# Shaping an antibody Fv against IraM

The target is the anti-adapter protein IraM from Cronobacter. Its binding site spans several strands, nearby loops and a helix.

Target sequence: MNWRVVDSVVSTDTNSVFTLISSQQSFKLILWYKATFYLSSGDTLSINGASITVNNHPVELTLYRTTVYNARFWQTIVNSNTHCAGNHRQSVGRCGYRRKCKLLYCPFQKH

Starting heavy and light variable domains: VH: QITLKESGPTLVKPTQTLTLTCTFSGFSLSKSGVVISWIRQPPGKALEWLASILLVDLKEYNPSLKSRLTVTKDTSKNQVVLTMTNMDPVDTATYYCARDGEDPSPYWGQGTLVTVSS VL: DIQMTQSPSSLSTSVGDRVTITCRASQDIIFLLAWYQQKPGKAPKLLIYDADSLASGVASRFSGSGSGTDFTFTISSLQPEDVATYFCQQQFYTPATFGQGTKLEIK

Folding the sequences together gives this model.
């Protein structure tokens, strides 16, 4: 089954990401995972057991929790956390959004 | 009408593998965004979550039991199967399957008591 | 694992009385807490979800409150059919842990 990423927010305190995904049938899940990866809005996920493919590429996600969509919970998560607009787009070892980023530590930046 | 029913052995010897099947009616695993969970309750004790399987084959296990548990689904039979290896008398419990979805009120099976003894 | 400490462990009171049961989480679970009723030989029944929301078909005498780590379940006027064991469950962390239960009896 294919899923589309609707939105993601980063929890800086826990070094983790919450991601809302939606199926073609409008079923929604909230993924909570280690901030070694960031699922961007519009990404396509294919989930098959323990295997996750993002835009047709295998990805290692460390999932902490997966829940059925809860609108009150999702709104609370969005209001308490920060969007990451460009951490995965670093070209020279630093994030182009550094001055605008609210993260104290960037989990996606290579050293 | 949505119903769930657990089936499998009621008596298992220590070290054997337990296989439990949850059979559904009133909905299809292939067409809805549901979560099927396995929960157990030792006699007189608290409920313990074991494992969940989401429609997309995303699986979650209780970390303390993960090495002993496997959950699988068979969408053609409307079934979810729990396998638990190396059974011990401490694993004696009532085993439930439950369905969660858009409705916050989950549907529970009646439960099946599994006794582990020599 | 998140520990859920439930108090009291048992309670005996009269029909019409107000019943209060508390549940404390070892870590902040926001409001992702459920309350269940379980009668002997039966599966648990969900009464309250998200700390304070009444499940479908559940009587209005049942209510919940709290957020963070401290949560309260209340029966405003105890009825004879409310004799059961009551559990809280946190649903934020894996594994989704349950409290040890509160056995409620009628005097």
């Amino acid at each position: 089954m294919n899923w589309r990423v609707v939105d993601s927010v980063v929890s800086t305190d826990t070094n983790s990401v919450f991601t809302l995904i939606s199926s073609q049938q409008s079923f929604k899940l909230i993924l909570w995972y280690k901030a070694t990866f960031y699922l961007s809005s519009g990404d396509t996920l294919s989930i098959n057991g323990a295997s996750i493919t993002v835009n047709n590429h295998p990805v290692e996600l460390t999932l902490y929790r997966t829940t059925v969509y809860n609108a009150r919970f999702w709104q609370t998560i969005v209001n308490s956390n920060t969007h990451c607009a460009g951490n995965h787009r670093q070209s020279v070892g630093r994030c182009g959004y550094r001055r605008k980023c609210k993260l104290l530590y960037c989990p996606f930046q290579k050293h | 009408q949505i119903t769930l029913k657990e089936s499998g052995p009621t008596l298992v010897k220590p070290t054997q593998t337990l296989t439990l099947t949850c059979t559904f009616s009133g909905f299809s695993l292939s067409k809805s965004g549901v979560v099927i969970s396995w929960i157990r309750q030792p006699p007189g004790k608290a409920l313990e979550w074991l494992a969940s399987i989401l429609l997309v084959d995303l699986k979650e296990y209780n970390p303390s039991l993960k090495s002993r548990l496997t959950v699988t689904k068979d969408t053609s039979k409307n079934q979810v199967v729990l396998t638990m290896t190396n059974m011990d008398p401490v694993d004696t419990a009532t085993y439930y399957c439950a369905r969660d979805g858009e409705d916050p009120s989950p549907y529970w099976g009646q439960g099946t008591l599994v006794t582990v003894s020599s | 694992d998140i520990q859920m400490t439930q108090s009291p462990s048992s309670l005996s009171t009269s029909v019409g009385d107000r019943v209060t049961i508390t549940c404390r989480a070892s870590q902040d679970i926001i409001f992702l807490l459920a309350w269940y009723q379980q009668k002997p030989g039966k599966a648990p029944k969900l009464l309250i979800y998200d700390a304070d929301s009444l499940a479908s078909g559940v009587a209005s005498r049942f209510s919940g409150s709290g957020s963070g780590t401290d949560f309260t379940f209340t029966i405003s006027s105890l009825q004879p059919e409310d004799v059961a064991t009551y559990f809280c469950q946190q649903q934020f962390y894996t594994p989704a842990t349950f409290g040890q239960g509160t056995k409620l009896e009628i005097k």

All structures and outcomes described here are computed, not measured. Numbering is sequential along each chain. Antibody residues are marked heavy or light; unmarked residues belong to IraM. Each step is compared with the parent sequence, the best design so far.

## The strands and the helix

Step 1 introduces heavy p.Gly33Asn and p.Gly101Asp, and the design comes out ahead in the prediction. In CDR-H1, glycine only grazes Phe27, whereas asparagine rests against the ring and hydrogen-bonds to the Lys28 backbone. Heavy position 101 still just brushes Val68. The new amide plausibly explains the gain, although neither mutation is tested alone. Both are carried forward.

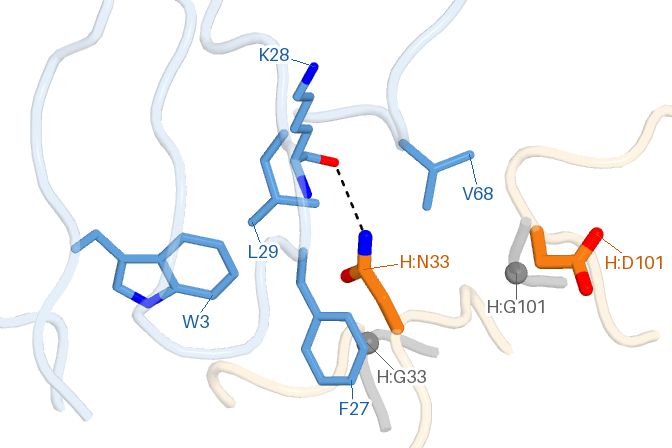
Heavy p.Gly33Asn and p.Gly101Asp near Phe27, Lys28 and Val68, with old side chains gray, new ones orange and target residues blue. Throughout, dashed lines are the polar contacts of just the one model drawn; a bond that most other predictions lack is treated as absent in the text.

Step 2, light p.Leu32Tyr with p.Asp50Gly, gives a far poorer predicted binder. In the parent sequence, the leucine touches Phe73 and the aspartate hydrogen-bonds to Asn70. The variant cannot be placed reliably, so crowding and a lost bond are only possible causes.

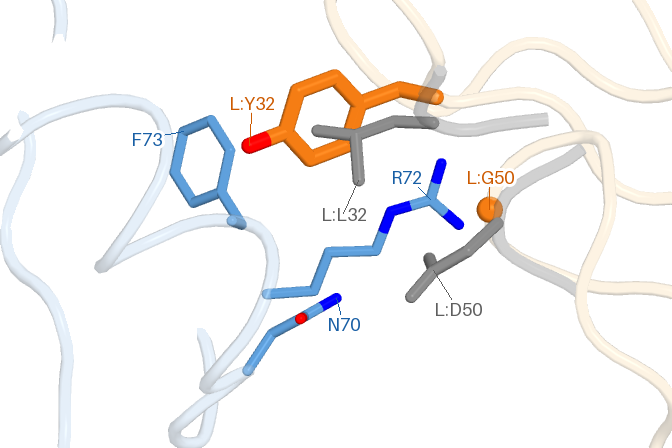
Light p.Leu32Tyr and p.Asp50Gly laid onto the parent pose near Asn70, Arg72 and Phe73.

Step 3 pairs heavy p.Asp101Arg with light p.Phe31His and is expected to hurt greatly. The arginine bonds to the Thr66 backbone but approaches Arg65, probably causing repulsion. The smaller, more polar histidine keeps phenylalanine's contact with Arg72 while losing Phe73 and Thr76.

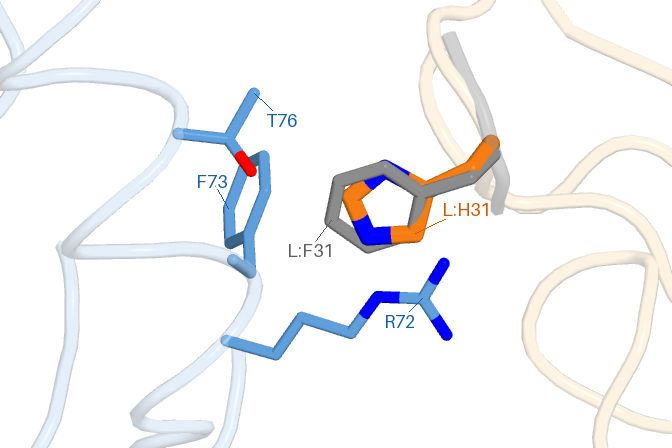
Light p.Phe31His beside Arg72, Phe73 and Thr76.

With heavy p.Glu60Tyr and light p.Asp52Trp, the step 4 design is much less likely to bind, by the model. No dependable pose emerges. Both original acids sit by arginines: heavy Glu60 lies against Arg65, and light Asp52 forms a salt bridge with Arg72. Neutral rings presumably forfeit that charge complementarity.

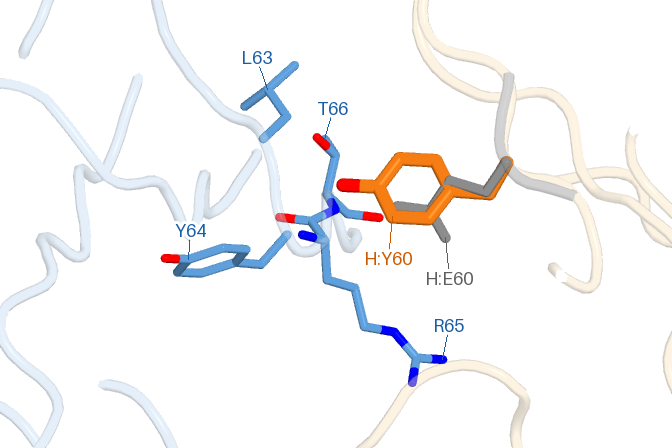
Heavy p.Glu60Tyr laid onto the parent pose near Arg65 and Thr66.

Step 5 combines heavy p.Val56Tyr with light p.Phe31Trp, p.Phe92Leu and p.Thr94Trp, and falls far behind in the prediction. Three side chains grow, including the valine against Trp3 and Ile47, while the ring touching Trp32 and Phe73 is removed. Without a trustworthy pose, the cause remains unresolved.

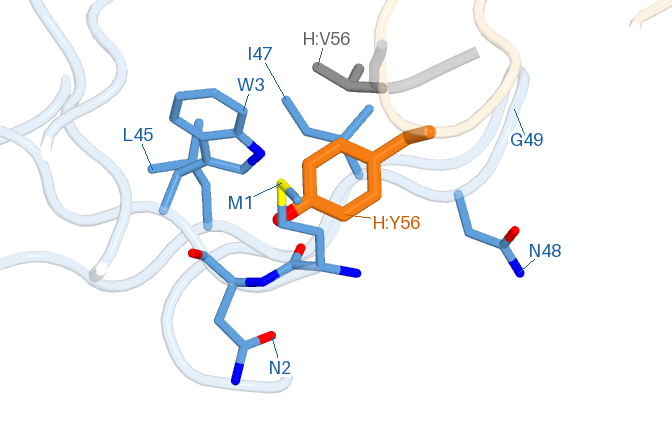
Heavy p.Val56Tyr laid onto the parent pose near Trp3 and Ile47.

## The light chain around Arg65 and Phe73

Step 6 makes heavy p.Pro106Val and light p.Thr94Val, yielding a better predicted binder. In CDR-L3, threonine only skims Tyr64 and Arg65; valine, similarly shaped but nonpolar, settles against Arg65, perhaps favoring its hydrocarbon stem. Heavy position 106 has no lasting target contact before or after, so contacts cannot explain any contribution it makes. Both mutations are kept.

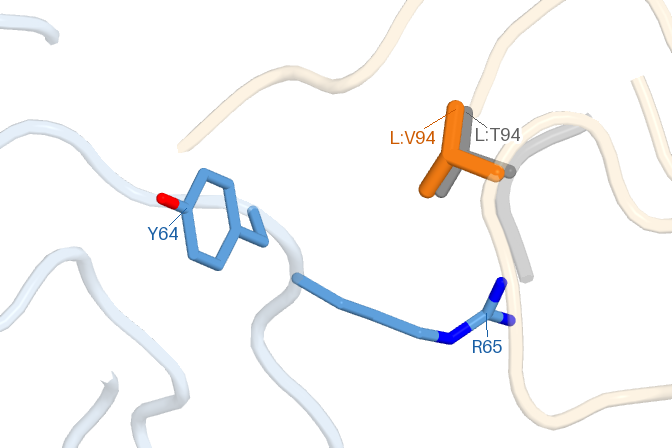
Light p.Thr94Val beside Tyr64 and Arg65.

In step 7, light p.Ile30Leu, p.Phe31Leu, p.Gln91Ser and p.Ala96Glu together make the design more likely to bind, by the model. Light positions 91 and 96 previously just graze Arg65. Now the serine's backbone hydrogen-bonds to it and the glutamate forms a salt bridge, although light Tyr93 loses its backbone bond there. On the helix, both leucines touch Phe73, the Thr76 contact passes from light position 31 to 30, and light Ser53 gains a bond to Arg72. Charge pairing is an attractive explanation, but the credit is shared. All four enter the parent sequence.

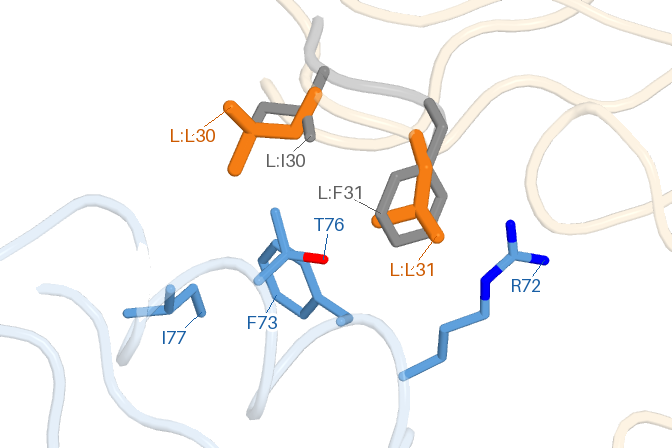
Light p.Phe31Leu and p.Ile30Leu beside Arg72, Phe73 and Thr76.

## The heavy chain along the strands

Step 8 tries heavy p.Asn33Gly and p.Leu54Tyr, and comes out far behind in the prediction. Tyrosine keeps leucine's Thr66 contact, adding Leu29 and a bond to the Thr66 backbone. Glycine, however, gives up the Lys28 bond and most of the Phe27 contact, losses that may outweigh those additions.

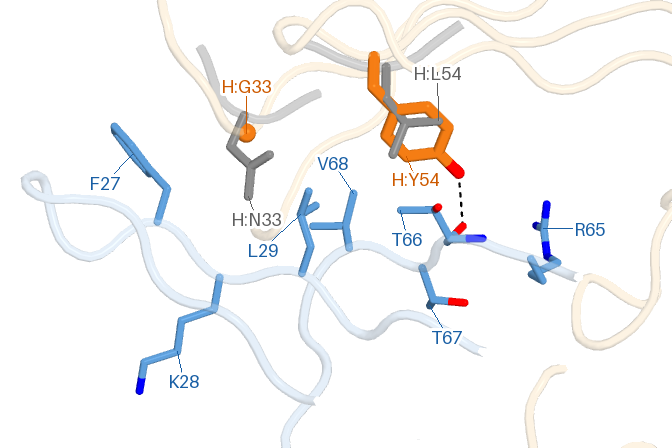
Heavy p.Leu54Tyr and p.Asn33Gly near Phe27, Lys28, Leu29 and Thr66.

A much poorer predicted binder results from step 9, heavy p.Ser32Gln with p.Glu60Ala. Heavy position 32 remains marginal to Phe27. Alanine loses both the salt bridge that glutamate now makes with Arg65 and its bond to the Thr66 backbone, making it the likelier cause.

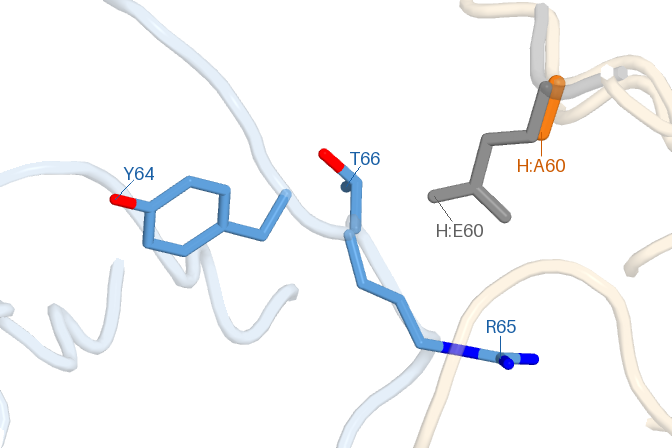
Heavy p.Glu60Ala beside Arg65 and Thr66.

Step 10 introduces heavy p.Asn33Arg and p.Leu58Arg, which are expected to hurt severely. The complex cannot be modelled with confidence. Heavy Leu58 normally nestles among Ile47, Leu63 and Thr66, a largely nonpolar patch that probably disfavors charge, and the asparagine that bonds to Lys28 is also gone.

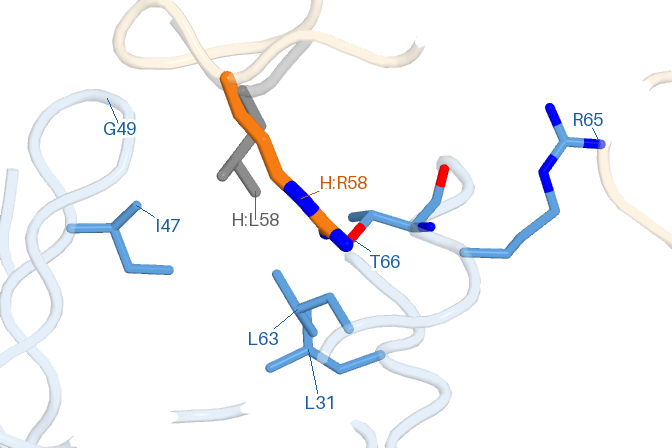
Heavy p.Leu58Arg laid onto the parent pose near Ile47, Leu63 and Thr66.

## Both chains across the site

Step 11 joins heavy p.Val56Ile and p.Glu102Lys to light p.Leu31Tyr and p.Asp50Gly; by the model, this design is less likely to bind. Heavy position 56 lets go of Trp3, Ile47 and Gly49, and heavy position 102 of Lys28, Val68 and Tyr69. Tyrosine adds contacts, including a bond to Asn70 where aspartate's is lost, but apparently cannot compensate.

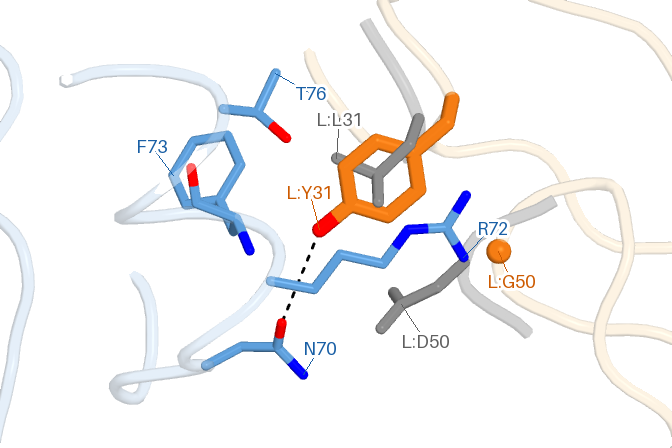
Light p.Leu31Tyr and p.Asp50Gly near Asn70, Arg72, Phe73 and Thr76.

Heavy p.Lys31Leu and p.Asn33Leu put step 12 behind in the prediction. Heavy position 31 hardly reaches Phe27 either way. Heavy Leu33 touches Trp3, Phe27 and Leu29, but its side chain cannot hydrogen-bond to Lys28, and neighboring heavy-chain contacts with Phe27, Ile47 and Val68 disappear. Extra nonpolar surface seems an inadequate substitute for the amide.

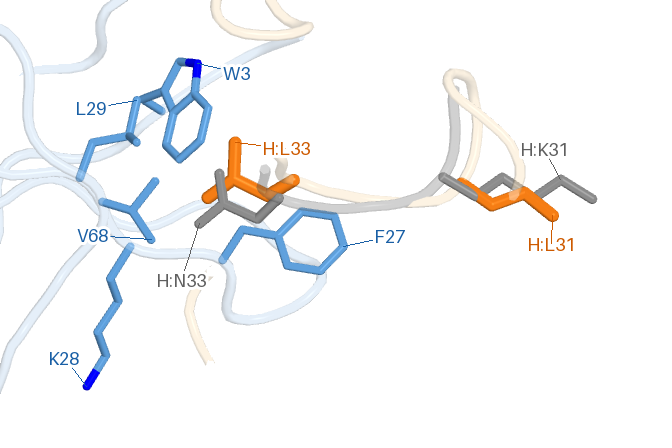
Heavy p.Asn33Leu and p.Lys31Leu near Trp3, Phe27, Lys28 and Leu29.

Step 13, heavy p.Glu60Asp with light p.Val94Phe, produces a poorer predicted binder. Aspartate keeps the charge but is one methylene shorter and loses both Arg65 and Thr66, suggesting that reach matters. Phenylalanine, despite its size, only brushes the Arg65 that valine rests against.

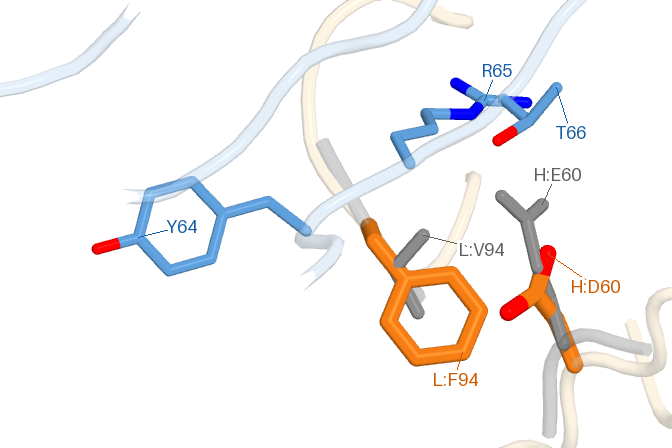
Heavy p.Glu60Asp and light p.Val94Phe beside Tyr64, Arg65 and Thr66.

Step 14 brings heavy p.Asn33Glu, p.Leu54Tyr and p.Val56Met together with light p.Val94Ile. The model finds this design far less likely to bind. Tyrosine gains bonds to Arg65 and Thr66, and isoleucine preserves the Arg65 contact. Yet glutamate lacks the Lys28 bond, and methionine leaves Trp3, Ile47 and Gly49, which may account for the decline.

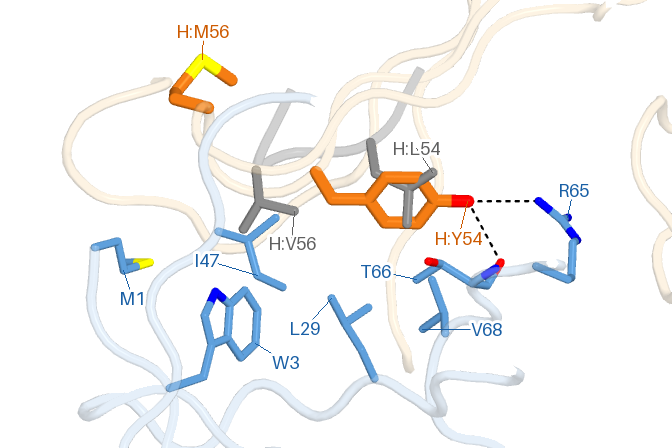
Heavy p.Val56Met and p.Leu54Tyr near Trp3, Ile47, Arg65 and Thr66.

In step 15, heavy p.Asp101Met and light p.Leu31Gln, p.Asp50Gln and p.Glu96Asp are expected to hurt substantially. Light Gln31 trades Arg72 and Phe73 for Thr76, possibly weakening nonpolar packing on the helix. Light Gln50 and Asp96 retain their predecessors' polar bonds, and heavy Met101 stays peripheral, so the contacts explain this large drop only partly.

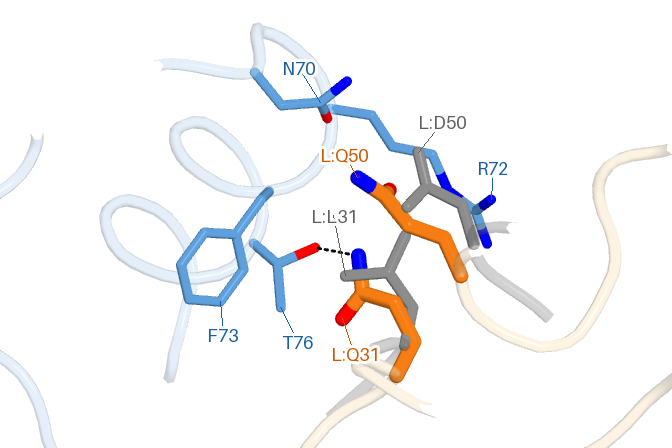
Light p.Leu31Gln and p.Asp50Gln near Asn70, Arg72, Phe73 and Thr76.

Step 16 combines heavy p.Ser32Ile, p.Val56Phe and p.Glu102Ser with light p.Tyr93Ile, and lands far behind in the prediction. No reliable pose is available. Plausible causes include extra bulk beside Trp3 and Ile47, a shorter reach toward Lys28, and removal of the ring against Trp32.

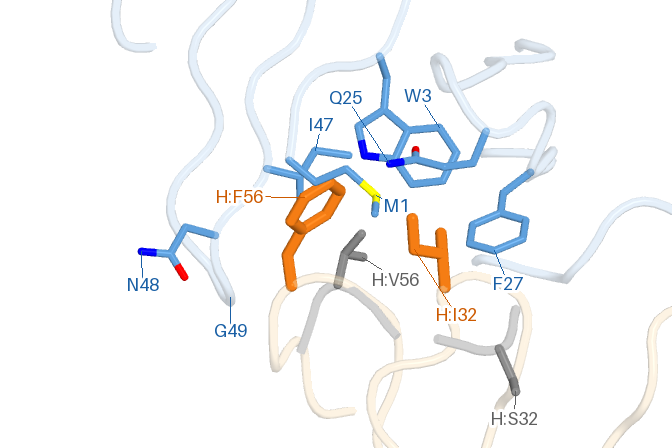
Heavy p.Val56Phe and p.Ser32Ile laid onto the parent pose near Trp3, Phe27 and Ile47.

## The whole interface

The best design overall comes from step 7. It is a far better predicted binder than the start, with a confidently modelled interface. It carries heavy p.Gly33Asn, p.Gly101Asp and p.Pro106Val, plus light p.Ile30Leu, p.Phe31Leu, p.Gln91Ser, p.Thr94Val and p.Ala96Glu.

Final sequences: VH: QITLKESGPTLVKPTQTLTLTCTFSGFSLSKSNVVISWIRQPPGKALEWLASILLVDLKEYNPSLKSRLTVTKDTSKNQVVLTMTNMDPVDTATYYCARDDEDPSVYWGQGTLVTVSS VL: DIQMTQSPSSLSTSVGDRVTITCRASQDILLLLAWYQQKPGKAPKLLIYDADSLASGVASRFSGSGSGTDFTFTISSLQPEDVATYFCQQSFYVPETFGQGTKLEIK

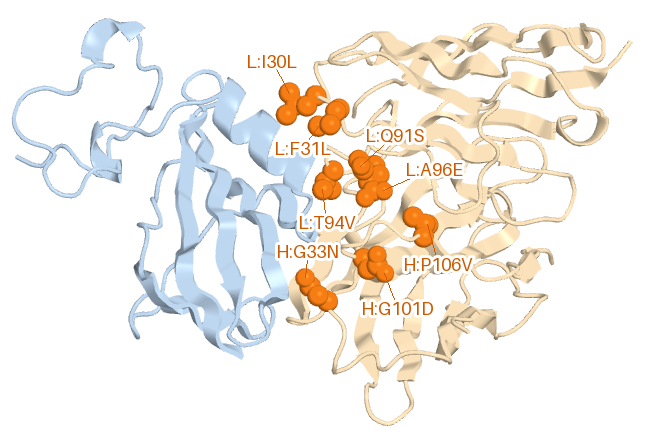
The final complex, with IraM pale blue, the antibody pale orange and side chains that differ from the start as orange spheres.

Because mutations always come in groups, individual preferences are inferences. The predictions favor acids beside the target's arginines: heavy Glu60 and light Glu96 at Arg65, and light Asp52 at Arg72. They also favor hydrogen-bonding side chains, with heavy Asn33 and Glu102 at the Lys28 backbone and light Asp50 at Asn70.

Modest aliphatic residues supply much of the packing: heavy Val56 and Leu58 around Ile47, light Val94 at Arg65, and light leucines 30 to 32 around Phe73. The rings of light Phe92 and Tyr93 cover Trp32. The predictions argue against shortening or neutralizing heavy Glu60, enlarging heavy Val56, placing positive charge near Arg65, or trading the hydrogen bond of heavy Asn33 for extra bulk.